A binder for this DUF5615 domain-containing protein from Thermus faces a surface of mixed chemistry. Leucines and aromatic rings lie beside acidic and basic side chains, so covering the greasy parts risks cutting charged groups off from water without giving them a partner.

Target sequence: MRLLLDENVERALFLGLKRRHPGLDVVRVVDVGLGGRSDAEVLEWAAREGRVLVSRDHATLSAEAARRIEEGRPMSGLILLRRGVGVGRILEDLELLLTAARPGELENAILYLPF

Starting nanobody (VHH): QLQLVETGGGLVKPGGSLRLSCVVSGFSLRFFGMAWVRQAPGKELEWVSSILAIIGEIYYEDSVKGRFTISTDNAKNTLYLQMSSLKPEDTAVYYCARDSPNGGIFDYWGQGTQVTVSS

Folding the sequences together gives this model.
Amino acid sequence: MRLLLDENVERALFLGLKRRHPGLDVVRVVDVGLGGRSDAEVLEWAAREGRVLVSRDHATLSAEAARRIEEGRPMSGLILLRRGVGVGRILEDLELLLTAARPGELENAILYLPF
Amino acid sequence: QLQLVETGGGLVKPGGSLRLSCVVSGFSLRFFGMAWVRQAPGKELEWVSSILAIIGEIYYEDSVKGRFTISTDNAKNTLYLQMSSLKPEDTAVYYCARDSPNGGIFDYWGQGTQVTVSS
Repeated sequence: MRLLLDENVERALFLGLKRRHPGLDVVRVVDVGLGGRSDAEVLEWAAREGRVLVSRDHATLSAEAARRIEEGRPMSGLILLRRGVGVGRILEDLELLLTAARPGELENAILYLPF
Repeated sequence: QLQLVETGGGLVKPGGSLRLSCVVSGFSLRFFGMAWVRQAPGKELEWVSSILAIIGEIYYEDSVKGRFTISTDNAKNTLYLQMSSLKPEDTAVYYCARDSPNGGIFDYWGQGTQVTVSS
């Protein structure tokens, strides 16, 4: 699984993933030149790169992702992090996904963490 | 295209057994709350059982505990309800449903399968 972390995801989550899973292919939106880009542009880039987008839940992203699915446009997966939940609990459930998910299993899926 | 398709209903005598199946396509059921919900003639929908396979959570309505078993076959993307010690009160249309993560509502439903428990 290859991840893209949106701008609104805590730096602590990124560092925790890299520390716990040093072989994990994870990049941040700000590190790949997508800082300040629209949700549609970020979703499109993630799809072209075969990356699952991880973002703190917000209405414009979930709406754009749903529209993308309705239009039949590809999406490698979207993981929305629920408000008010700390990085430690998010890491636990994200690790479950990393170990359990098969290639392509999250295609066109919108998931919320924690479970 | 998301689809949930129930099979396995039928006519059975009291004390008998049936296994209901729900074949899911368009998403991997193990990452979502999945449920069996039933509706007896002239009655409201009644939640029966739920499973969230990725974390191993299983719940049953009190009247079916010890008689019904919910399970999944994740490789076949299929949800099951093994029913035993069936009673006339279990007569209903049984629906497979996906739980909404945010509202305690079900966002996708199958068409249902009829279970009739009668002498």

Numbering runs sequentially along each chain, not by an antibody scheme. However plausible they look, all structures and binding effects here are computed predictions, not measurements. Each mutant is built on and compared with the current lead, initially the starting nanobody.

## Mutant 1: S28P, F31Y, I54T

In the binder's CDR1, S28 hydrogen-bonds to target E105, and F31 nestles among target L97, A100, A101, E105, L106 and L111. In CDR2, I54 rests against target F115. Given S28P, F31Y and I54T, the model would expect greatly diminished binding. No reliable pose emerges. Adding hydroxyls at greasy contacts may hurt, but the replacements cannot be judged separately.

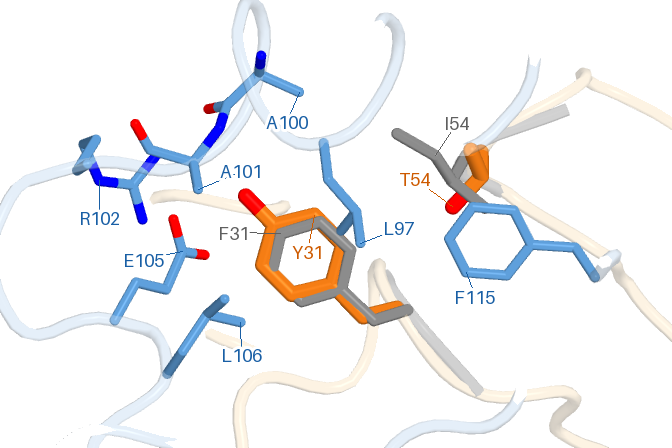
F31Y and I54T overlaid on the earlier pose near target L97, E105 and F115, with old side chains gray, new ones orange and target residues blue. These views use one predicted model apiece and draw its polar contacts as dashes; only those that persist from model to model count as bonds in the text.

## Mutant 2: I54Y

Here only binder I54, which touches target F115, changes. With I54Y, the binder likely ranks far below the current lead. It cannot be placed with confidence, perhaps because tyrosine is too bulky or polar for this spot.

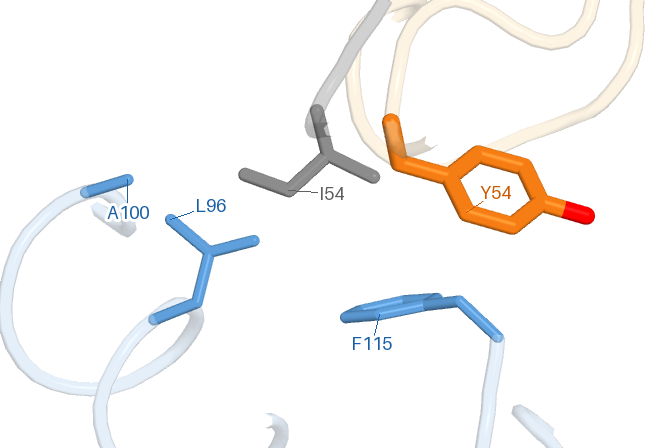
I54Y with target L96, A100 and F115.

## Mutant 3: S28I, F31W, I54L

These replacements alter the binder's contacts with target E105, the L97/L111 patch and F115, respectively. Adding S28I, F31W and I54L is predicted to make binding much weaker. The pose is uncertain. An oversized tryptophan, a lost hydrogen bond or leucine's different branching could each contribute.

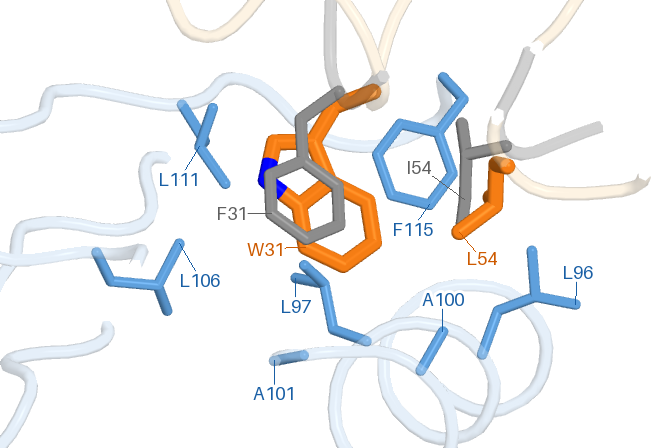
F31W and I54L with target L96, L97, L111 and F115.

## Mutant 4: I55K

Binder I55, in CDR2, also leans on target F115. For I55K, the predicted result is a gain in binding, and it becomes the current lead. Lysine keeps the F115 contact, reaches target L96 and forms a salt bridge with target D93, while binder I54 now meets L96 too. Its hydrocarbon stem and charged tip seem to suit this border between greasy and acidic surface, despite the positive target R89 nearby.

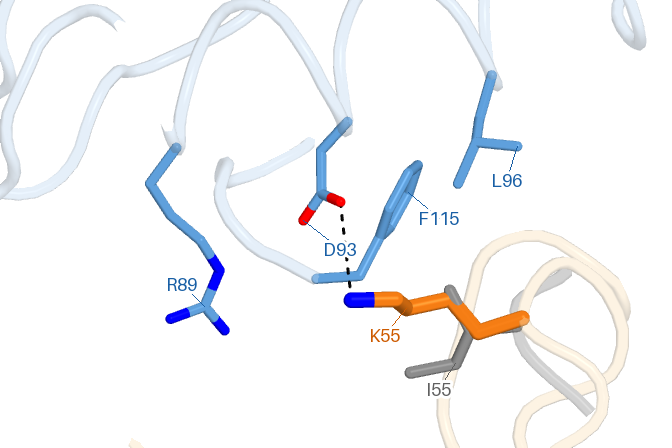
I55K with target R89, D93, L96 and F115.

## Mutant 5: F32Y

Binder F32, in CDR1, lies against L111 on a target strand. As long as F32Y is included, the binder is expected to track the current lead closely. The ring keeps its contact and the hydroxyl bonds to the backbone of target I110, possibly just repaying the cost of leaving water. The lead is unchanged.

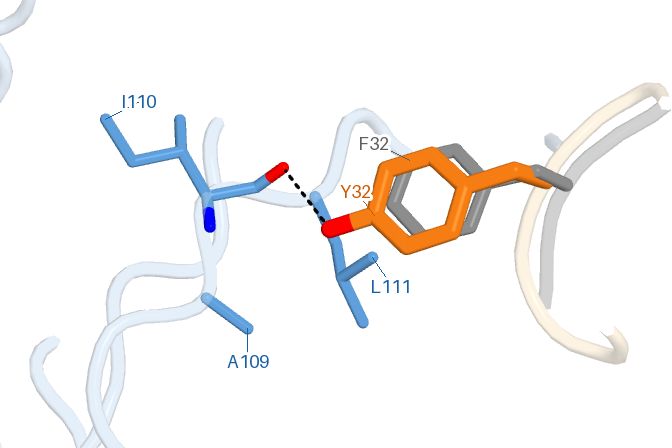
F32Y with target A109, I110 and L111.

## Mutant 6: P101I

Binder P101, in CDR3, touches target Y112 and hydrogen-bonds through its backbone to target R82. Given P101I, the model would expect essentially unaltered binding. Isoleucine makes the same contacts, which may explain the tie, and the lead keeps proline.

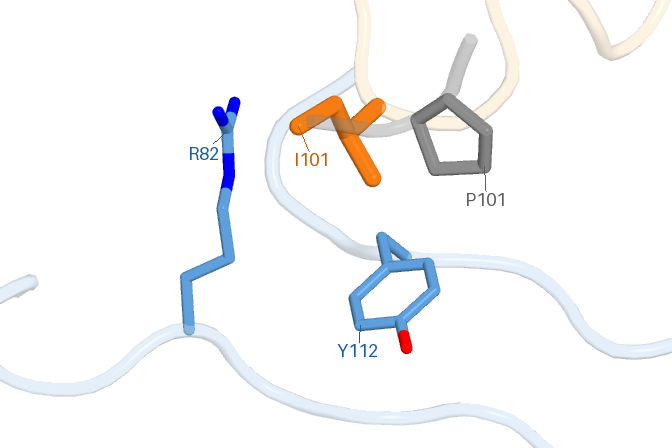
P101I with target R82 and Y112.

## Mutant 7: S28N, F32R, L52I

Binder S28 contacts target E105, F32 covers target L111, and L52 in CDR2 meets target F115. With S28N, F32R and L52I, the binder likely ranks below the current lead. Asparagine preserves the hydrogen bond, but arginine finds no stable partner and isoleucine only grazes F115. Binder F31 trades target A101 for F115. Thinner hydrophobic packing is a plausible cause.

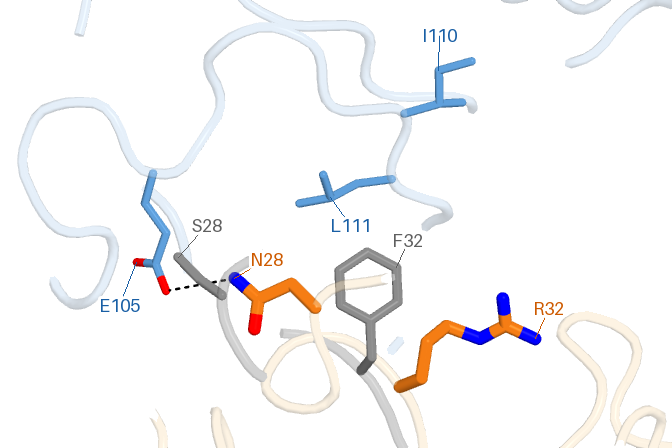
S28N and F32R with target E105, I110 and L111.

## Mutant 8: R30G, F32P, L52F

Binder R30, in CDR1, forms a salt bridge with target E105 and bonds to the backbone of target A100. Binder F32 and L52 cover target L111 and F115. Adding R30G, F32P and L52F should make modelled binding far weaker. No convincing pose remains. Glycine and proline may distort CDR1 as well as strip away contacts.

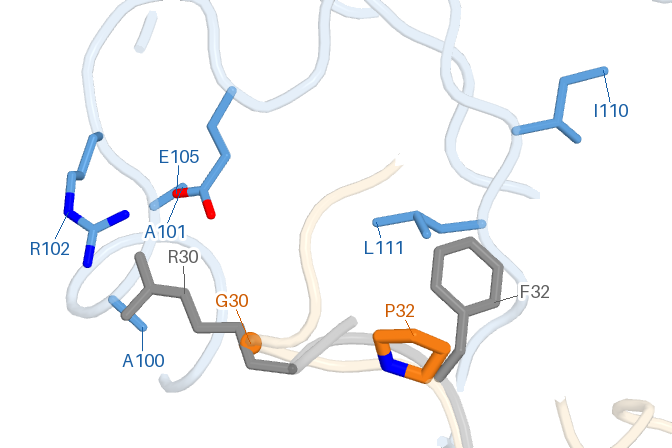
R30G and F32P overlaid on the earlier pose near target A100, E105 and L111.

## Mutant 9: S28Q, R30G, F31I

Binder S28, R30 and F31 all touch target E105, with F31 also filling the adjacent leucine patch. For S28Q, R30G and F31I together, the computed result is a large loss in binding. The complex is poorly defined, conceivably because CDR1 gives up its salt bridge and a ring at once.

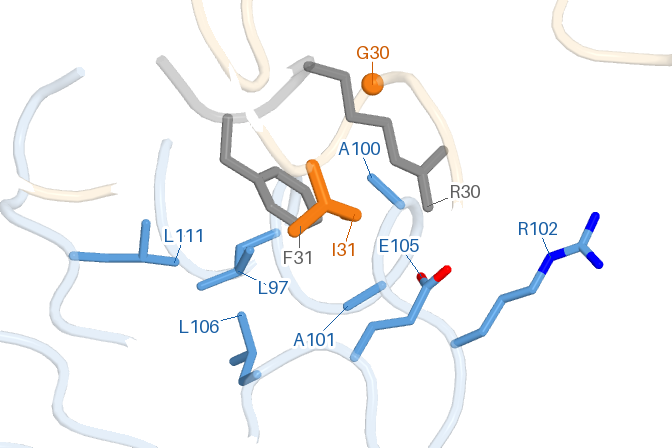
F31I and R30G with target L97, E105 and L111.

## Mutant 10: F32Y, S100G, G103R

Binder F32 sits on target L111, while S100 and G103 in CDR3 make no lasting contact. As long as F32Y, S100G and G103R are included, the binder is predicted to outbind the current lead, so all three carry forward.

Binder Y32 again bonds to the target I110 backbone, G100 brushes target R82, and F31 gains target F115. Binder R103 lies along R82 despite their like charges and hydrogen-bonds to the backbone of target P114 and F115. Since F32Y alone is neutral, the CDR3 changes probably matter.

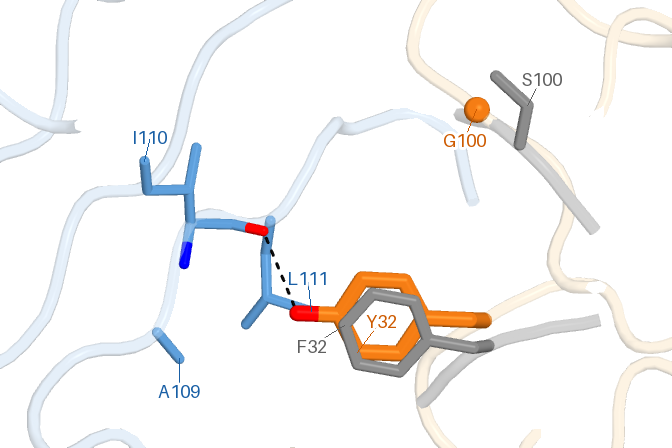
F32Y and S100G with target A109, I110 and L111.

## Mutant 11: I54M

Binder I54 now contacts target L96 and F115. Given I54M, the model would expect about the same binding. Methionine keeps these contacts, and the backbone of binder G100 gains a hydrogen bond to target R82. A flexible nonpolar chain of similar size apparently serves equally well, and isoleucine stays.

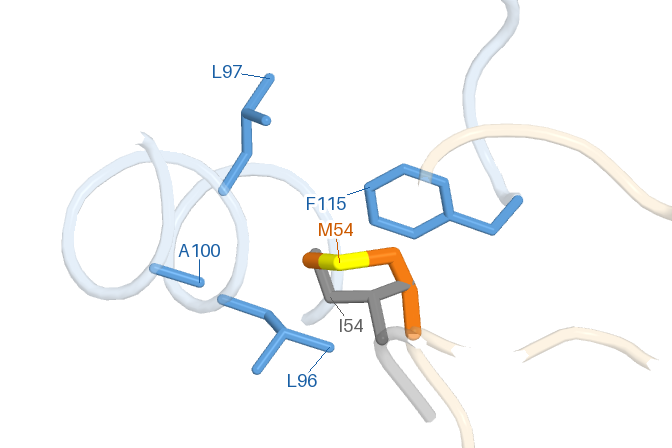
I54M with target L96, L97, A100 and F115.

## Mutant 12: S28D, F31G, L52V

Binder S28 bonds to target E105, F31 fills the leucine patch, and L52 touches target F115. With S28D, F31G and L52V, the binder likely ranks far below the current lead. There is no trustworthy pose, but deleting a ring, shortening a greasy chain and putting an acid beside E105 could all be costly.

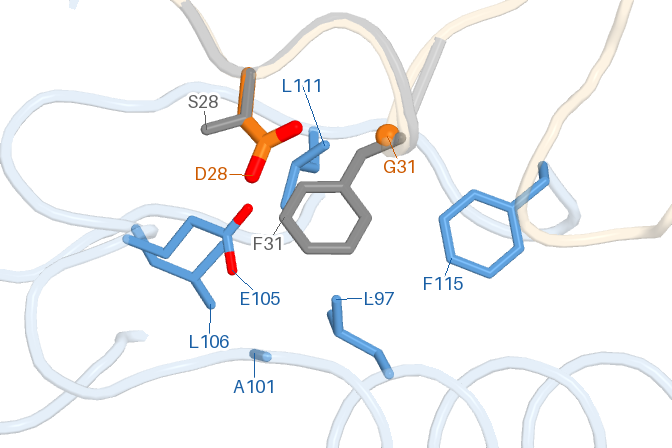
F31G and S28D overlaid on the earlier pose near target L97, E105 and L111.

## Mutant 13: G100S

Binder G100 only skims target R82. Adding G100S, which restores the starting residue, is expected to weaken binding. Serine makes no stable contact, and binder R103 stops resting on R82. Glycine may provide the room or backbone shape that positions the loop.

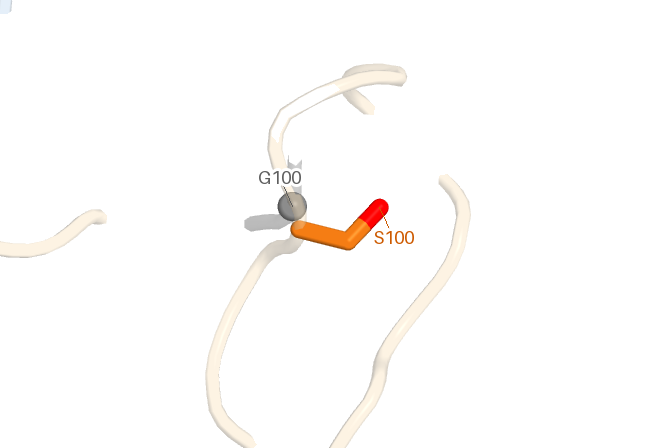
G100S, with no target residue close enough to draw.

## Mutant 14: G100T

The same glycine beside target R82 now becomes threonine. For G100T, the predicted result is a loss relative to the current lead. Threonine finds no steady partner. Binder P101 and N102 gain contacts with R82, but binder R103 loses its packing there and its bond to target P114. As with serine, a side chain here seems to rearrange CDR3.

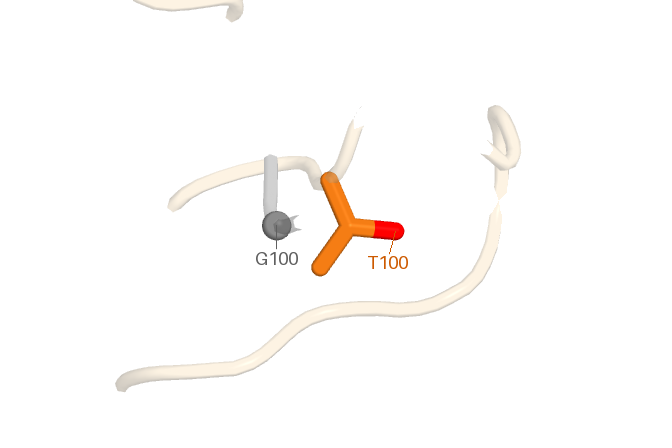
G100T, with no target residue within drawing range.

## Mutant 15: I54N

Binder I54 lies against target L96 and F115. As long as I54N is included, the binder is expected to fall far short of the current lead. No dependable pose is found. Asparagine is close to isoleucine in size, so polarity is the likely problem. Alongside tyrosine and methionine, it suggests a need for a medium-sized nonpolar chain.

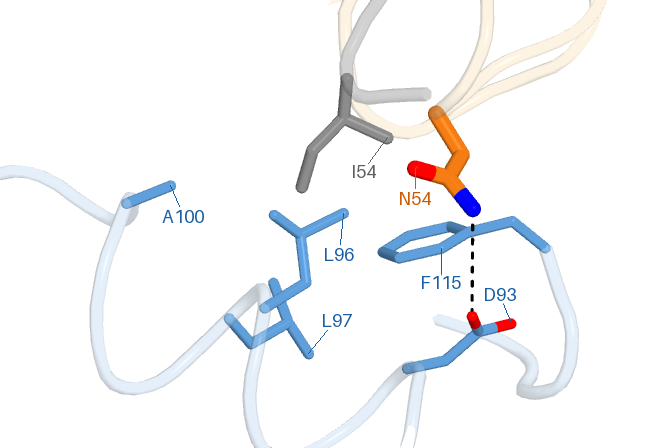
I54N with target D93, L96, L97 and F115.

## Mutant 16: L52I, D99E, P101I

Binder L52 touches target F115, D99 in CDR3 has no stable contact, and P101 meets target R82 and Y112. Given L52I, D99E and P101I, the model would expect improved binding, and this becomes the current lead.

Binder I101 keeps proline's contacts and extends to target D57 and L80. Binder I52 stays on F115, and E99 grazes R82 and Y112. Elsewhere in the binder, Y32 touches Y112, D107 hydrogen-bonds to it, and the G100 backbone bonds to R82, while F31 loses target L106. P101I alone is neutral on an earlier lead, so its wider reach may depend on the altered loop, though no single replacement can take the credit.

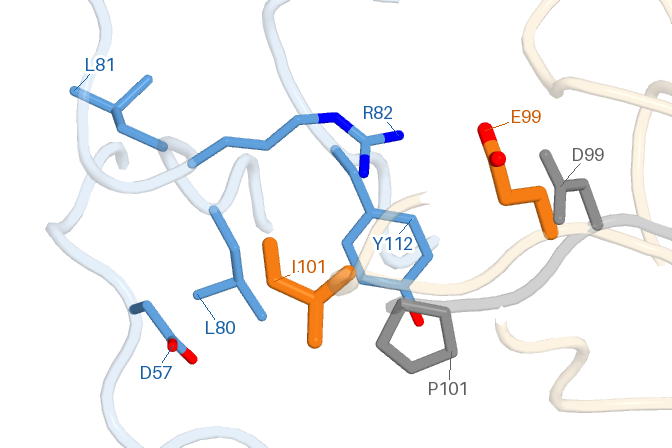
P101I and D99E with target D57, L80, R82 and Y112.

## Mutant 17: S28L, N102E, R103P

Binder S28 bonds to target E105, N102 brushes target R82, and R103 engages R82 and the target F115 backbone. With S28L, N102E and R103P, the binder likely ranks below the current lead. Binder E102 forms a salt bridge with target R83, and F31 regains target L106. However, leucine touches E105 without hydrogen bonding and proline hardly reaches R82, losses that seem to outweigh the gains.

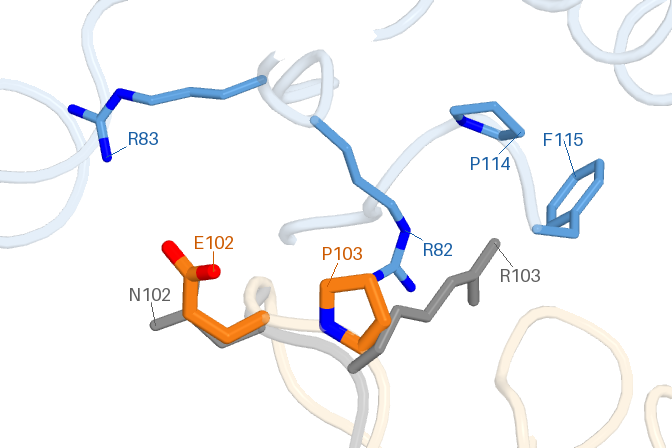
R103P and N102E with target R82, R83, P114 and F115.

## What this target wants

The best design overall is mutant 16, carrying F32Y, L52I, I55K, D99E, S100G, P101I and G103R. It is predicted to bind far better than the start, with a confidently modelled interface.

Final sequence: QLQLVETGGGLVKPGGSLRLSCVVSGFSLRFYGMAWVRQAPGKELEWVSSIIAIKGEIYYEDSVKGRFTISTDNAKNTLYLQMSSLKPEDTAVYYCAREGINRGIFDYWGQGTQVTVSS

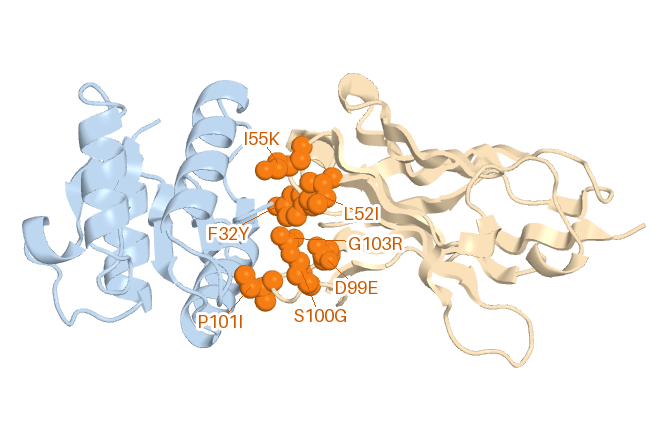
The final complex, with the target pale blue, the binder pale orange and side chains that differ from the start as orange spheres.

The predictions favor a hydrophobic center with well-matched polar edges. In CDR1, that means phenylalanine at 31 and an aromatic ring at 32 over target L111, with binder S28 and R30 pairing with target E105, though the evidence for 28, 30 and 31 comes from combined replacements. In CDR2, medium-sized nonpolar chains at 52 and 54 cover target F115, and lysine at 55 reaches target D93. In CDR3, the favored combination is glycine at 100, isoleucine at 101 against target L80 and Y112, and arginine at 103 bonding to the target backbone.

The predictions argue against polar or bulky aromatic residues at binder position 54, serine or threonine at 100, and removing several CDR1 contacts at once.